A minibinder for an SMI1/KNR4 family protein from Bacillus, followed mutation by mutation

The target is an SMI1/KNR4 family protein from an unclassified Bacillus, and the chain used here may be only one domain of it. Many bacterial members of this family are thought to act as immunity proteins against toxins. The binder is a 90-residue minibinder, a small protein of strands and one long helix. The structures and the binding effects described here were all computed; none was measured at the bench.

Target sequence: MKEDGLYNKENREKFNVIFPQDYKNCVMKYNGGHPVPNIFFFEDGGEGVFDCLLSYTNEYISITVTYDIITPYIPKGIIPFATDPFGNKICFDFRNDKHSPTIVFYDSDECDEQAIEYICSTFTNLIDSLHFSENE

Starting binder sequence: MSNETYFVDVLIKKDQDFDDEKPVRYRIKATLIDEKGEILKIQKGSVIIYKKTAEISLLIFFKRFLSYFLKQLRSKGINNVIVNVTVEEN

Folding the sequences together gives this model.
């Protein structure tokens, strides 16, 4: 059972949250994975792109590395777990519940609450919503 | 008529350095300009990379960034594009 990679003691101590089980099941199988299809909708109908999961290890671009760089620009409780092709982040929002985060978008060109846009309620809902672009 | 030439000016800048041992952020801005010089779209982005692998990592990110940006342009009928890239020191 290879649960200790996502259940990394250093990540738990650093973030003081419980990453959701549906995410852990996915990332342990597809660390750094690029879903196909990979387009999601914001509530206003705008399209977003799920490019890759961030690494939960330090081999590549990791959650910890990403968080350390963006933390001055985001509210506390927002933890990145994926990126889009332009370097924006898809994040867990733990501010209301450390066990049941919602999914939000971090716009790297903005700061604080202006940078955060709600996407959906759970990691599973995000993954189930992914589709191809209609213009392709 | 739809074969008008467009220009994409790409600027790549490093964010502030404070430690050679830590990863750094590069920022990218792609500006779409028509033949009349009018700005039609700006796409911003950023990447976090280790200095030790910066050359390769930046190239990989830039190729993905540009590929996706141009794909979006093609979906809107913008196919004849000249790309100019500037990397700004400091």
């Amino acid at each position: 059972m290879k649960e200790d990679g996502l259940y990394n003691k250093e990540n738990r101590e650093k973030f003081n949250v419980i990453f959701p089980q549906d995410y852990k099941n996915c990332v342990m199988k597809y660390n750094g994975g690029h879903p196909v299809p990979n387009i999601f909708f914001f509530e206003d109908g705008g399209e977003g792109v799920f490019d890759c999961l961030l690494s939960y290890t330090n081999e590549y671009i990791s959650i910890t590395v990403t968080y350390d760089i963006i933390t001055p620009y985001i509210p506390k409780g927002i933890i990145p777990f994926a990126t889009d092709p332009f370097g924006n982040k898809i994040c867990f929002d733990f501010r209301n519940d450390k066990h049941s985060p919602t999914i939000v978008f971090y716009d790297s060109d903005e700061c604080d609450e202006q940078a955060i846009e709600y996407i959906c309620s759970t990691f599973t809902n995000l993954i189930d919503s992914l589709h191809f672009s209609e213009n392709e | 008529m739809s074969n008008e030439t467009y220009f994409v000016d790409v600027l790549i800048k490093k964010d502030q350095d404070f430690d050679d041992e830590k990863p750094v952020r590069y920022r990218i801005k792609a500006t779409l300009i028509d033949e009349k010089g009018e700005i039609l779209k700006i796409q911003k982005g950023s990447v976090i990379i280790y200095k030790k692998t910066a050359e390769i990592s930046l190239l990989i990110f830039f190729k993905r960034f540009l590929s996706y940006f141009l794909k979006q342009l093609r979906s809107k009928g913008i196919n004849n594009v000249i790309v100019n890239v500037t990397v700004e020191e400091n």

The site on the target is mixed. Its greasy parts include Val49, Val65, Ile69, Pro85 and Phe86, with Tyr60, Ile61 and Tyr73 nearby. Acidic residues, Asp51, Asp109 and Glu136, are scattered among them. The starting binder met this surface with two elements. From its strands, Pro23 and Ile48 packed against Ile69, Gln43 packed on Phe86, and the backbone of Ser46 paired with that of Phe86. From its helix, Phe61, Phe65 and Tyr68 gathered around Phe86, while Arg64 and Lys71 formed salt bridges with Asp51 and Glu136. This design was the first reference.

The first trial combined two mutations in the third strand, glutamine in place of Lys44 and leucine in place of Ile48. Predicted affinity fell, and the reference stayed. Lys44 had lain against target Asp109, and Ile48 against Thr66 and Ile69. The model could not place the variant reliably, so its new contacts are unknown. Losing a positive charge beside Asp109 may have hurt, but the pair cannot be separated.

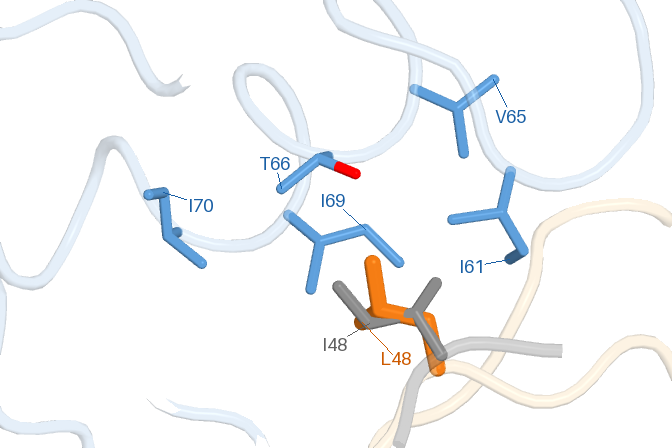
Close-up of leucine in place of Ile48, with the old side chain gray, the new one orange, and target residues including Ile61, Val65, Thr66 and Ile69 blue. The close-ups each come from a single predicted structure, whose polar contacts are dashed; the text goes by what most predictions agree on, which may be fewer bonds.

The second trial put phenylalanine in place of Tyr68, on the helix. The mutation was predicted to destabilize the complex and was not kept. Tyr68 had packed on target Val49, Pro85 and Phe86. Phenylalanine keeps the ring but drops the hydroxyl, so that polar group probably mattered, although no trustworthy pose shows how.

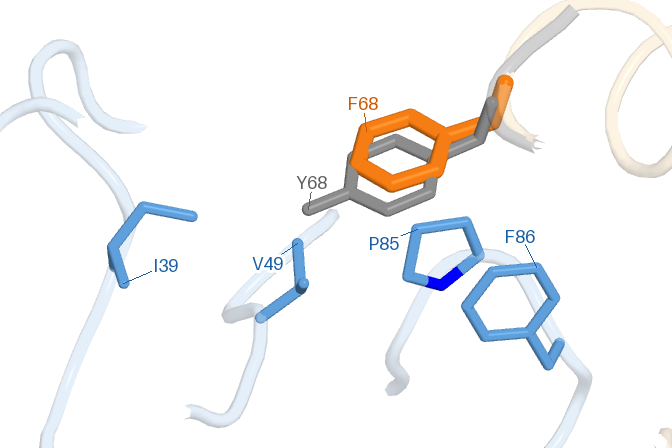
Close-up of phenylalanine in place of Tyr68, with target residues Ile39, Val49, Pro85 and Phe86.

The third trial returned to the strand with methionine in place of Ile48. Predicted affinity was essentially unchanged, so the reference stood. Methionine kept the contact with target Ile69 but lost the one with Thr66, while the side chain of binder Arg25 gained a hydrogen bond to the backbone of Ser108. Methionine is also hydrophobic, which probably explains why it was tolerated.

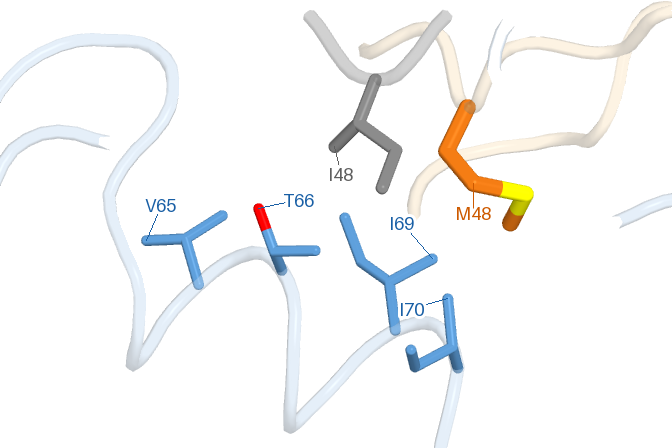
Close-up of methionine in place of Ile48, with target residues Val65, Thr66, Ile69 and Ile70.

In the fourth trial, tyrosine took the place of Phe65 on the helix. The predicted effect was neutral, and the reference was retained. Both side chains packed on target Phe86, and the aromatic ring they share is the likely reason so little changed.

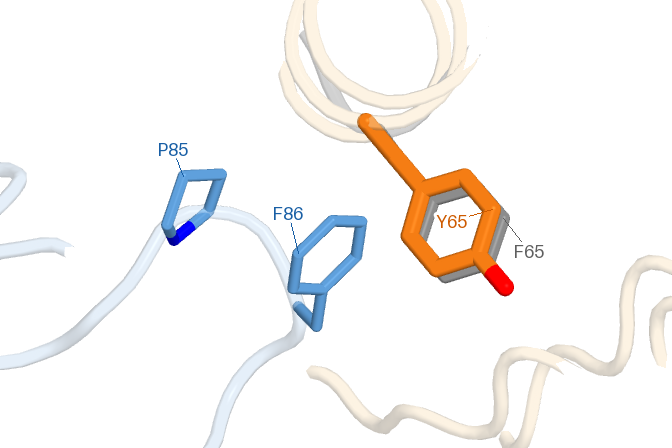
Close-up of tyrosine in place of Phe65, with target residues Pro85 and Phe86.

The fifth trial made two helix mutations, methionine in place of Phe65 and arginine in place of Lys71. Predicted affinity was lower, and neither was carried forward. Phe65 had packed on target Phe86, and Lys71 had bridged to Glu136. Arginine preserves the positive charge, so the lost aromatic ring is the more natural suspect, but the variant had no dependable pose and the trial does not isolate either change.

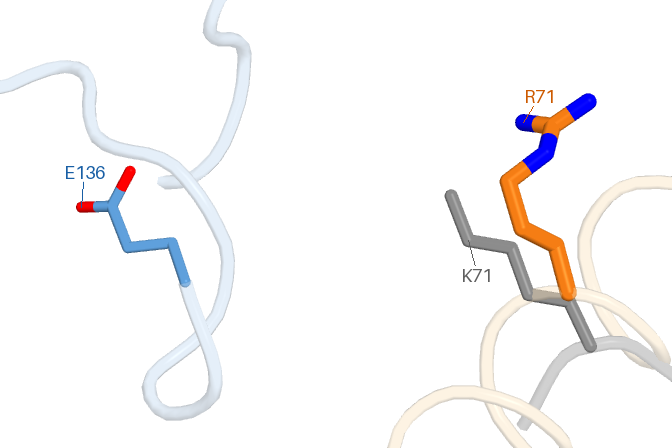
Close-up of arginine in place of Lys71, with target residue Glu136.

The sixth trial placed alanine at two positions, in place of Pro23 in the second strand and Ser75 on the helix. Together they were predicted to stabilize the complex by a large margin, and the double mutant became the reference. Pro23 had packed on target Val65 and Ile69, and Ala23 made no lasting contact. Ala75 only grazed Asn135 and Glu136. Elsewhere, Phe18 now packed on Tyr73, Arg25 reached the backbone of Ser108, and the backbone of Ser46 also bonded to Ser108. Proline fits poorly within strands, so its removal may have helped, though the credit belongs to the pair.

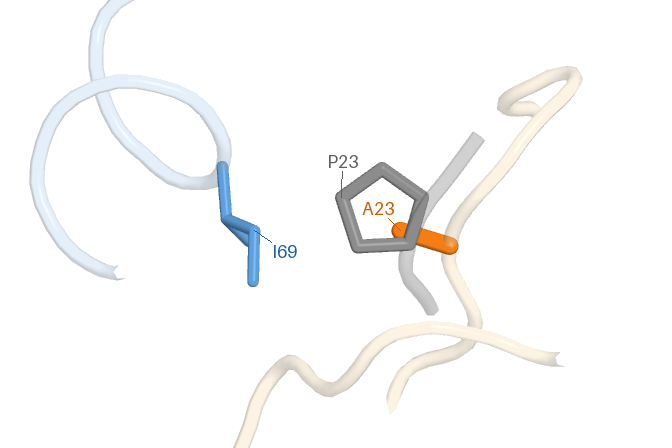
Close-up of alanine in place of Pro23, with the old binder laid onto the new pose and target residue Ile69 shown.

The seventh trial tested valine in place of Phe65. Predicted affinity declined, and the reference was unchanged. Valine still touched target Phe86, and binder Phe69 began packing there too, so contact alone does not account for the loss. Valine is smaller and has no aromatic ring, which is a plausible cause.

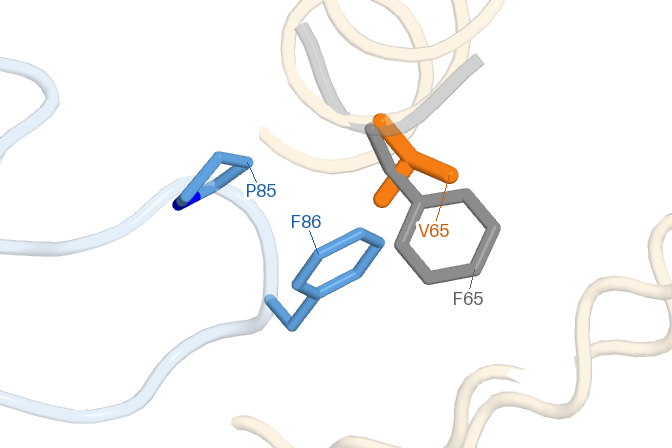
Close-up of valine in place of Phe65, with target residues Pro85 and Phe86.

The eighth trial introduced methionine in place of Ser57, on the helix. This single mutation raised predicted affinity and was carried forward into a new reference. Ser57 had made no steady contact with the target, whereas Met57 packed on Tyr60 and Ile61. A longer, hydrophobic side chain probably suits that greasy patch better than a short polar one.

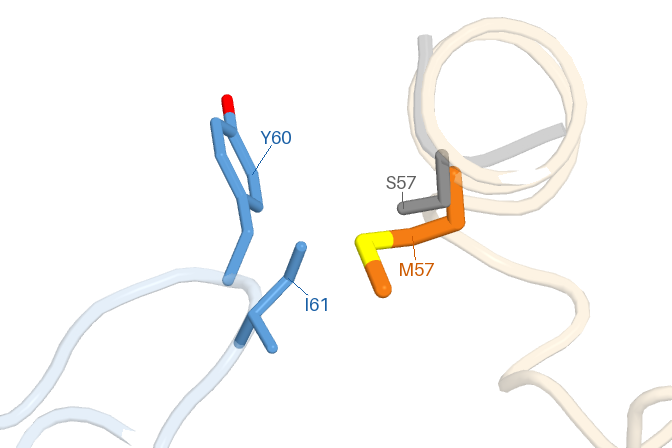
Close-up of methionine in place of Ser57, with target residues Tyr60 and Ile61.

The ninth trial paired leucine in place of Phe18, in a loop, with threonine in place of Ser46, in the third strand. Predicted affinity dropped sharply, and the reference held. Leu18 still packed on target Tyr73. Thr46 kept the backbone bonds to Phe86 and Ser108 and added a hydrogen bond to Asp109. Binder Asp20 lost its hydrogen bond to Tyr73, but the contacts do not convincingly explain so large a fall.

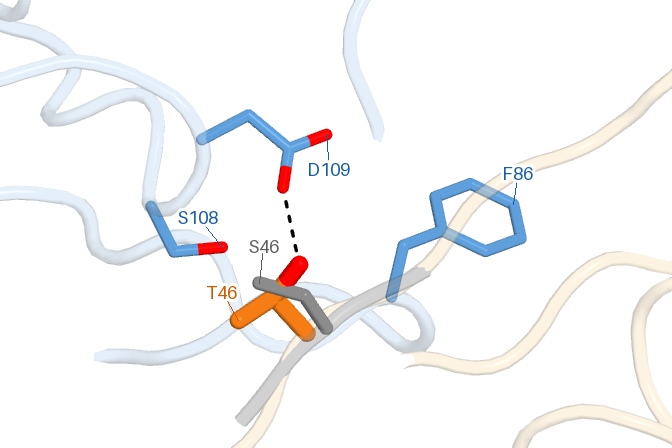
Close-up of threonine in place of Ser46, with target residues Phe86, Ser108 and Asp109.

The tenth trial changed two loop residues, with methionine in place of Asp20 and phenylalanine in place of Thr53. The pair was predicted to destabilize the complex strongly and was dropped. Asp20 had hydrogen-bonded to target Tyr73, and Thr53 had packed on Tyr60. Exchanging two polar residues for hydrophobic ones may have been costly, but the new pose was too uncertain to say where.

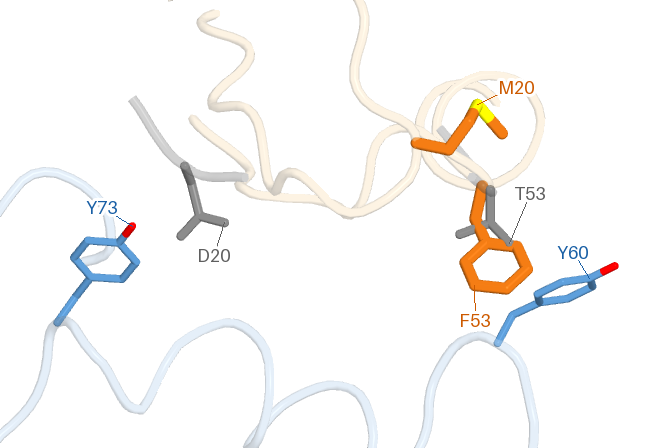
Close-up of methionine in place of Asp20 and phenylalanine in place of Thr53, with the variant laid onto the earlier design's pose and target residues Tyr60 and Tyr73 shown.

The eleventh trial set serine in place of Arg64 and histidine in place of Phe65, neighbors on the helix. Predicted affinity hardly moved, and the reference remained. Arg64 had by then only light contacts around target Asp51, and Ser64 made a hydrogen bond to that residue. His65 exchanged packing on Phe86 for a hydrogen bond to the backbone of Pro85. These new polar contacts may have offset what was lost.

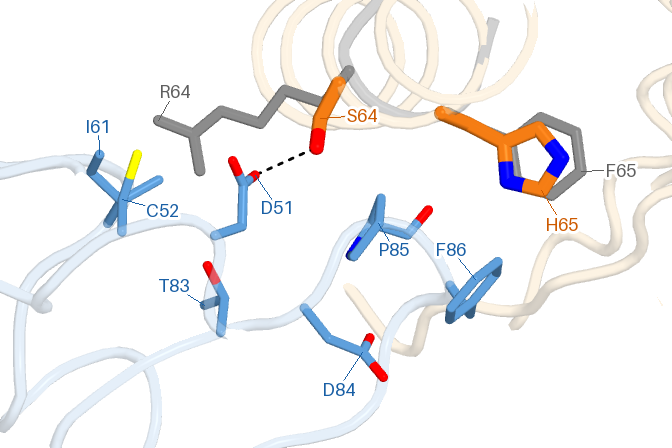
Close-up of serine in place of Arg64 and histidine in place of Phe65, with target residues including Asp51, Cys52, Pro85 and Phe86.

The twelfth trial joined leucine in place of Tyr50, in the third strand, with leucine in place of Glu88, in the fourth. Predicted affinity was far lower, and the reference stayed. Leu50 still packed on target Val65 and Ile69, as Tyr50 had, and residue 88 made no steady contact before or after. Loss of the tyrosine's larger aromatic side chain is one possible cause, not a proven one.

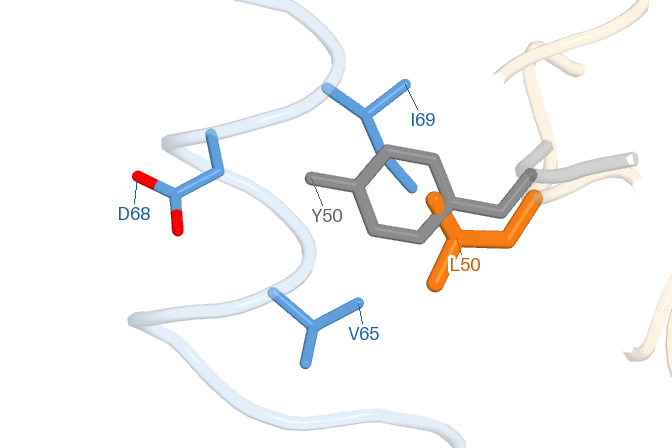
Close-up of leucine in place of Tyr50, with target residues Val65, Asp68 and Ile69.

The thirteenth trial brought three mutations: leucine in place of Ala23, lysine in place of Ala54 and histidine in place of Arg64. The combination was predicted to stabilize the complex and became the reference. Leu23 packed on target Ile69, where Ala23 had made no steady contact, and His64 hydrogen-bonded to Asp51. Lys54 touched nothing steadily. Some contacts disappeared: Asp20 with Tyr73, the Ser46 backbone with Ser108, and Phe61 with Gly87. Added hydrophobic contact at Leu23 may have outweighed them, but the three mutations were not tested apart.

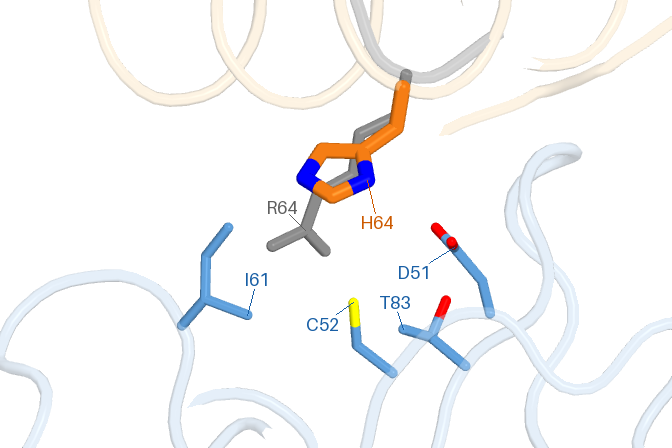
Close-up of histidine in place of Arg64, with target residues Asp51, Cys52, Ile61 and Thr83.

The fourteenth trial combined glutamine in place of Lys71 with serine in place of Ala75, both on the helix. The predicted effect was negligible, and the reference was kept. Gln71 gave up the salt bridge with target Glu136, and Ser75 lost Ala75's faint contact with Asn135. Ser46 gained a hydrogen bond to Ser108, while Ile48 lost its packing on Tyr73. The salt bridge probably contributed little overall.

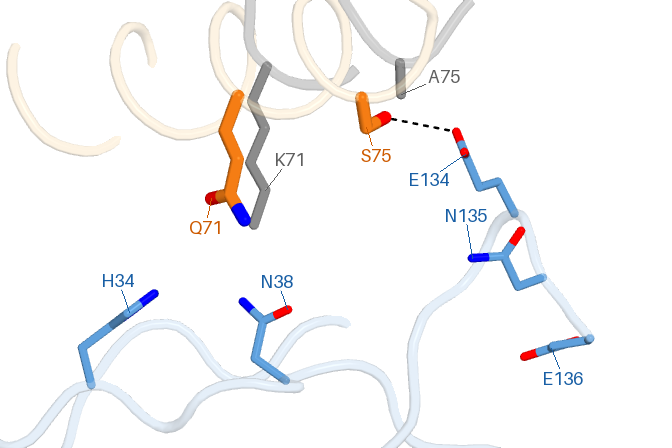
Close-up of serine in place of Ala75 and glutamine in place of Lys71, with target residues including Asn38, Asn135 and Glu136.

The fifteenth trial put glycine in place of Ile56, on the helix. Predicted affinity fell steeply, and the mutation was rejected. Ile56 had packed on target Tyr60, and glycine, having no side chain, left that contact empty. The lost hydrophobic contact is the likely reason, perhaps together with glycine's tendency to loosen helices.

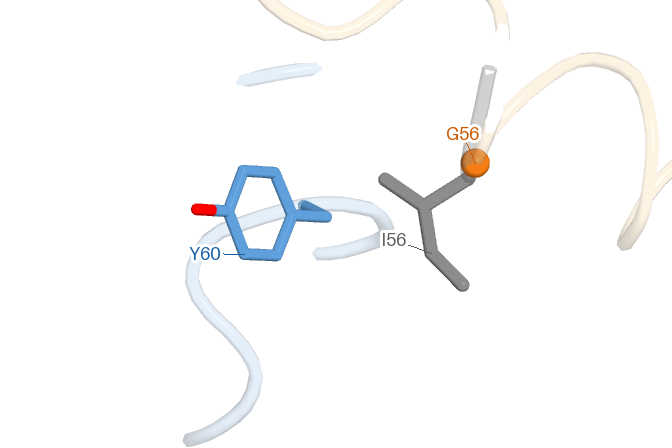
Close-up of glycine in place of Ile56, with target residue Tyr60.

The sixteenth trial tried proline in place of Ile56, alongside lysine in place of Glu88. Predicted affinity was lower again, and the reference did not change. Pro56 still packed on target Tyr60, residue 88 remained out of contact, and Ser46 gained a hydrogen bond to Ser108. Proline often disrupts helices, which may explain the loss despite the retained contact.

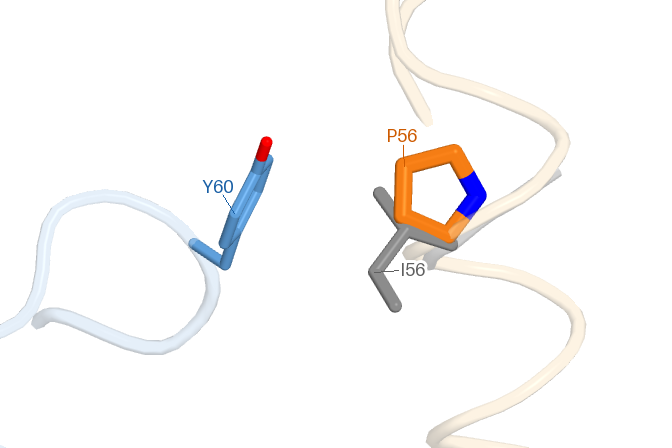
Close-up of proline in place of Ile56, with target residue Tyr60.

The seventeenth trial set aspartate in place of Thr53, in the loop before the helix, and tyrosine in place of Arg74, on the helix. Predicted affinity stayed level, and the reference was retained. Asp53 packed on target Tyr60 much as Thr53 had, and residue 74 made no steady contact in either form. Ser46 again gained a hydrogen bond to Ser108, with no visible benefit.

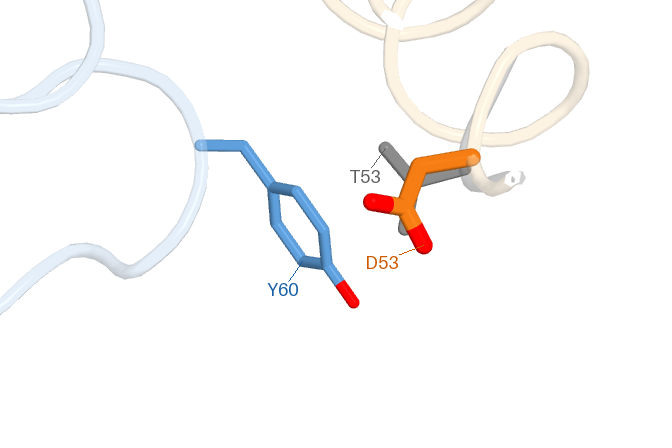
Close-up of aspartate in place of Thr53, with target residue Tyr60, from the trial that also changed Arg74.

The eighteenth trial repeated aspartate in place of Thr53, now with valine in place of Ile39 and glutamate in place of Lys63. Once more the prediction was neutral, and the reference stood. Asp53 kept its contact with target Tyr60, while residues 39 and 63 had no steady contact before or after, in keeping with the small effect.

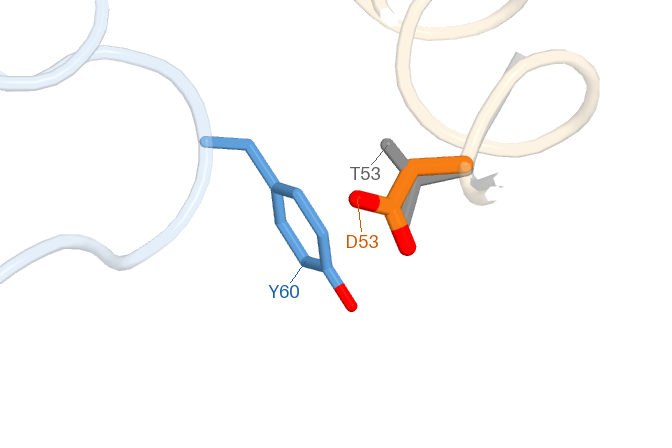
Close-up of aspartate in place of Thr53, with target residue Tyr60, from the trial that also changed Ile39 and Lys63.

The nineteenth trial placed methionine in place of Gln43 and serine in place of Tyr50, both in the third strand. The pair was predicted to weaken binding, and the reference was not replaced. Met43 packed on target Phe86 as Gln43 had, but Ser50 made only slight contact with Ile69, where Tyr50 had packed on Val65 and Ile69. The small polar serine probably covered that greasy surface poorly.

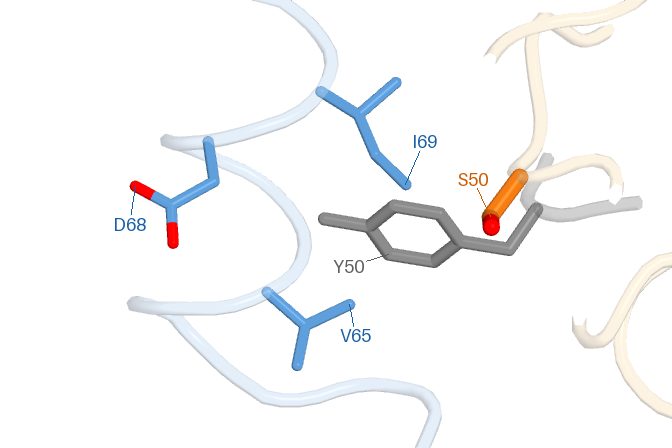
Close-up of serine in place of Tyr50, with target residues Val65, Asp68 and Ile69.

The best design overall was therefore the one from the thirteenth trial. It differs from the start by leucine at 23, lysine at 54, methionine at 57, histidine at 64 and alanine at 75, and its predicted affinity is far higher than the starting design's.

Final binder sequence: MSNETYFVDVLIKKDQDFDDEKLVRYRIKATLIDEKGEILKIQKGSVIIYKKTKEIMLLIFFKHFLSYFLKQLRAKGINNVIVNVTVEEN

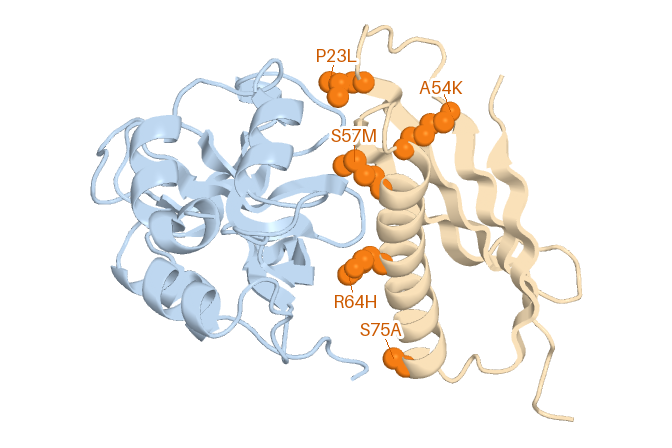
The whole final complex, with the target pale blue, the binder pale orange, and the side chains that differ from the start as orange spheres.

Taken together, the predictions favor a binder that covers the target's greasy surface from both strands and helix. Around target Phe86, they favor an aromatic residue at 65: phenylalanine and tyrosine were equivalent, histidine was tolerated alongside a change at 64, and valine was worse, as was methionine in a pair. At 68, tyrosine was preferred to phenylalanine. Near Val65 and Ile69, they favor tyrosine at 50, since both replacements lowered predicted affinity, though each came with a second mutation. Position 48 accepted methionine in place of isoleucine; leucine did worse, but only together with the loss of Lys44. At 23, proline looks best avoided and leucine promising, though both hints come from combined mutations.

Beside Tyr60 and Ile61, the predictions favor hydrophobic side chains on the helix. Methionine at 57 is the clearest gain because it was tested alone. Isoleucine at 56 should stay, and glycine is the replacement to avoid most; proline also did worse, in a pair. Thr53 can apparently become aspartate, whereas phenylalanine there, together with the loss of Asp20, was strongly unfavorable.

Polar contacts at the rim seem more negotiable. Serine or histidine at 64 can hydrogen-bond to Asp51 in place of arginine, and the salt bridge from Lys71 to Glu136 looked dispensable when residue 75 changed too. Changing Phe18 and Ser46 together is best avoided, even though most of their contacts survived: a retained or added contact did not guarantee better predicted affinity.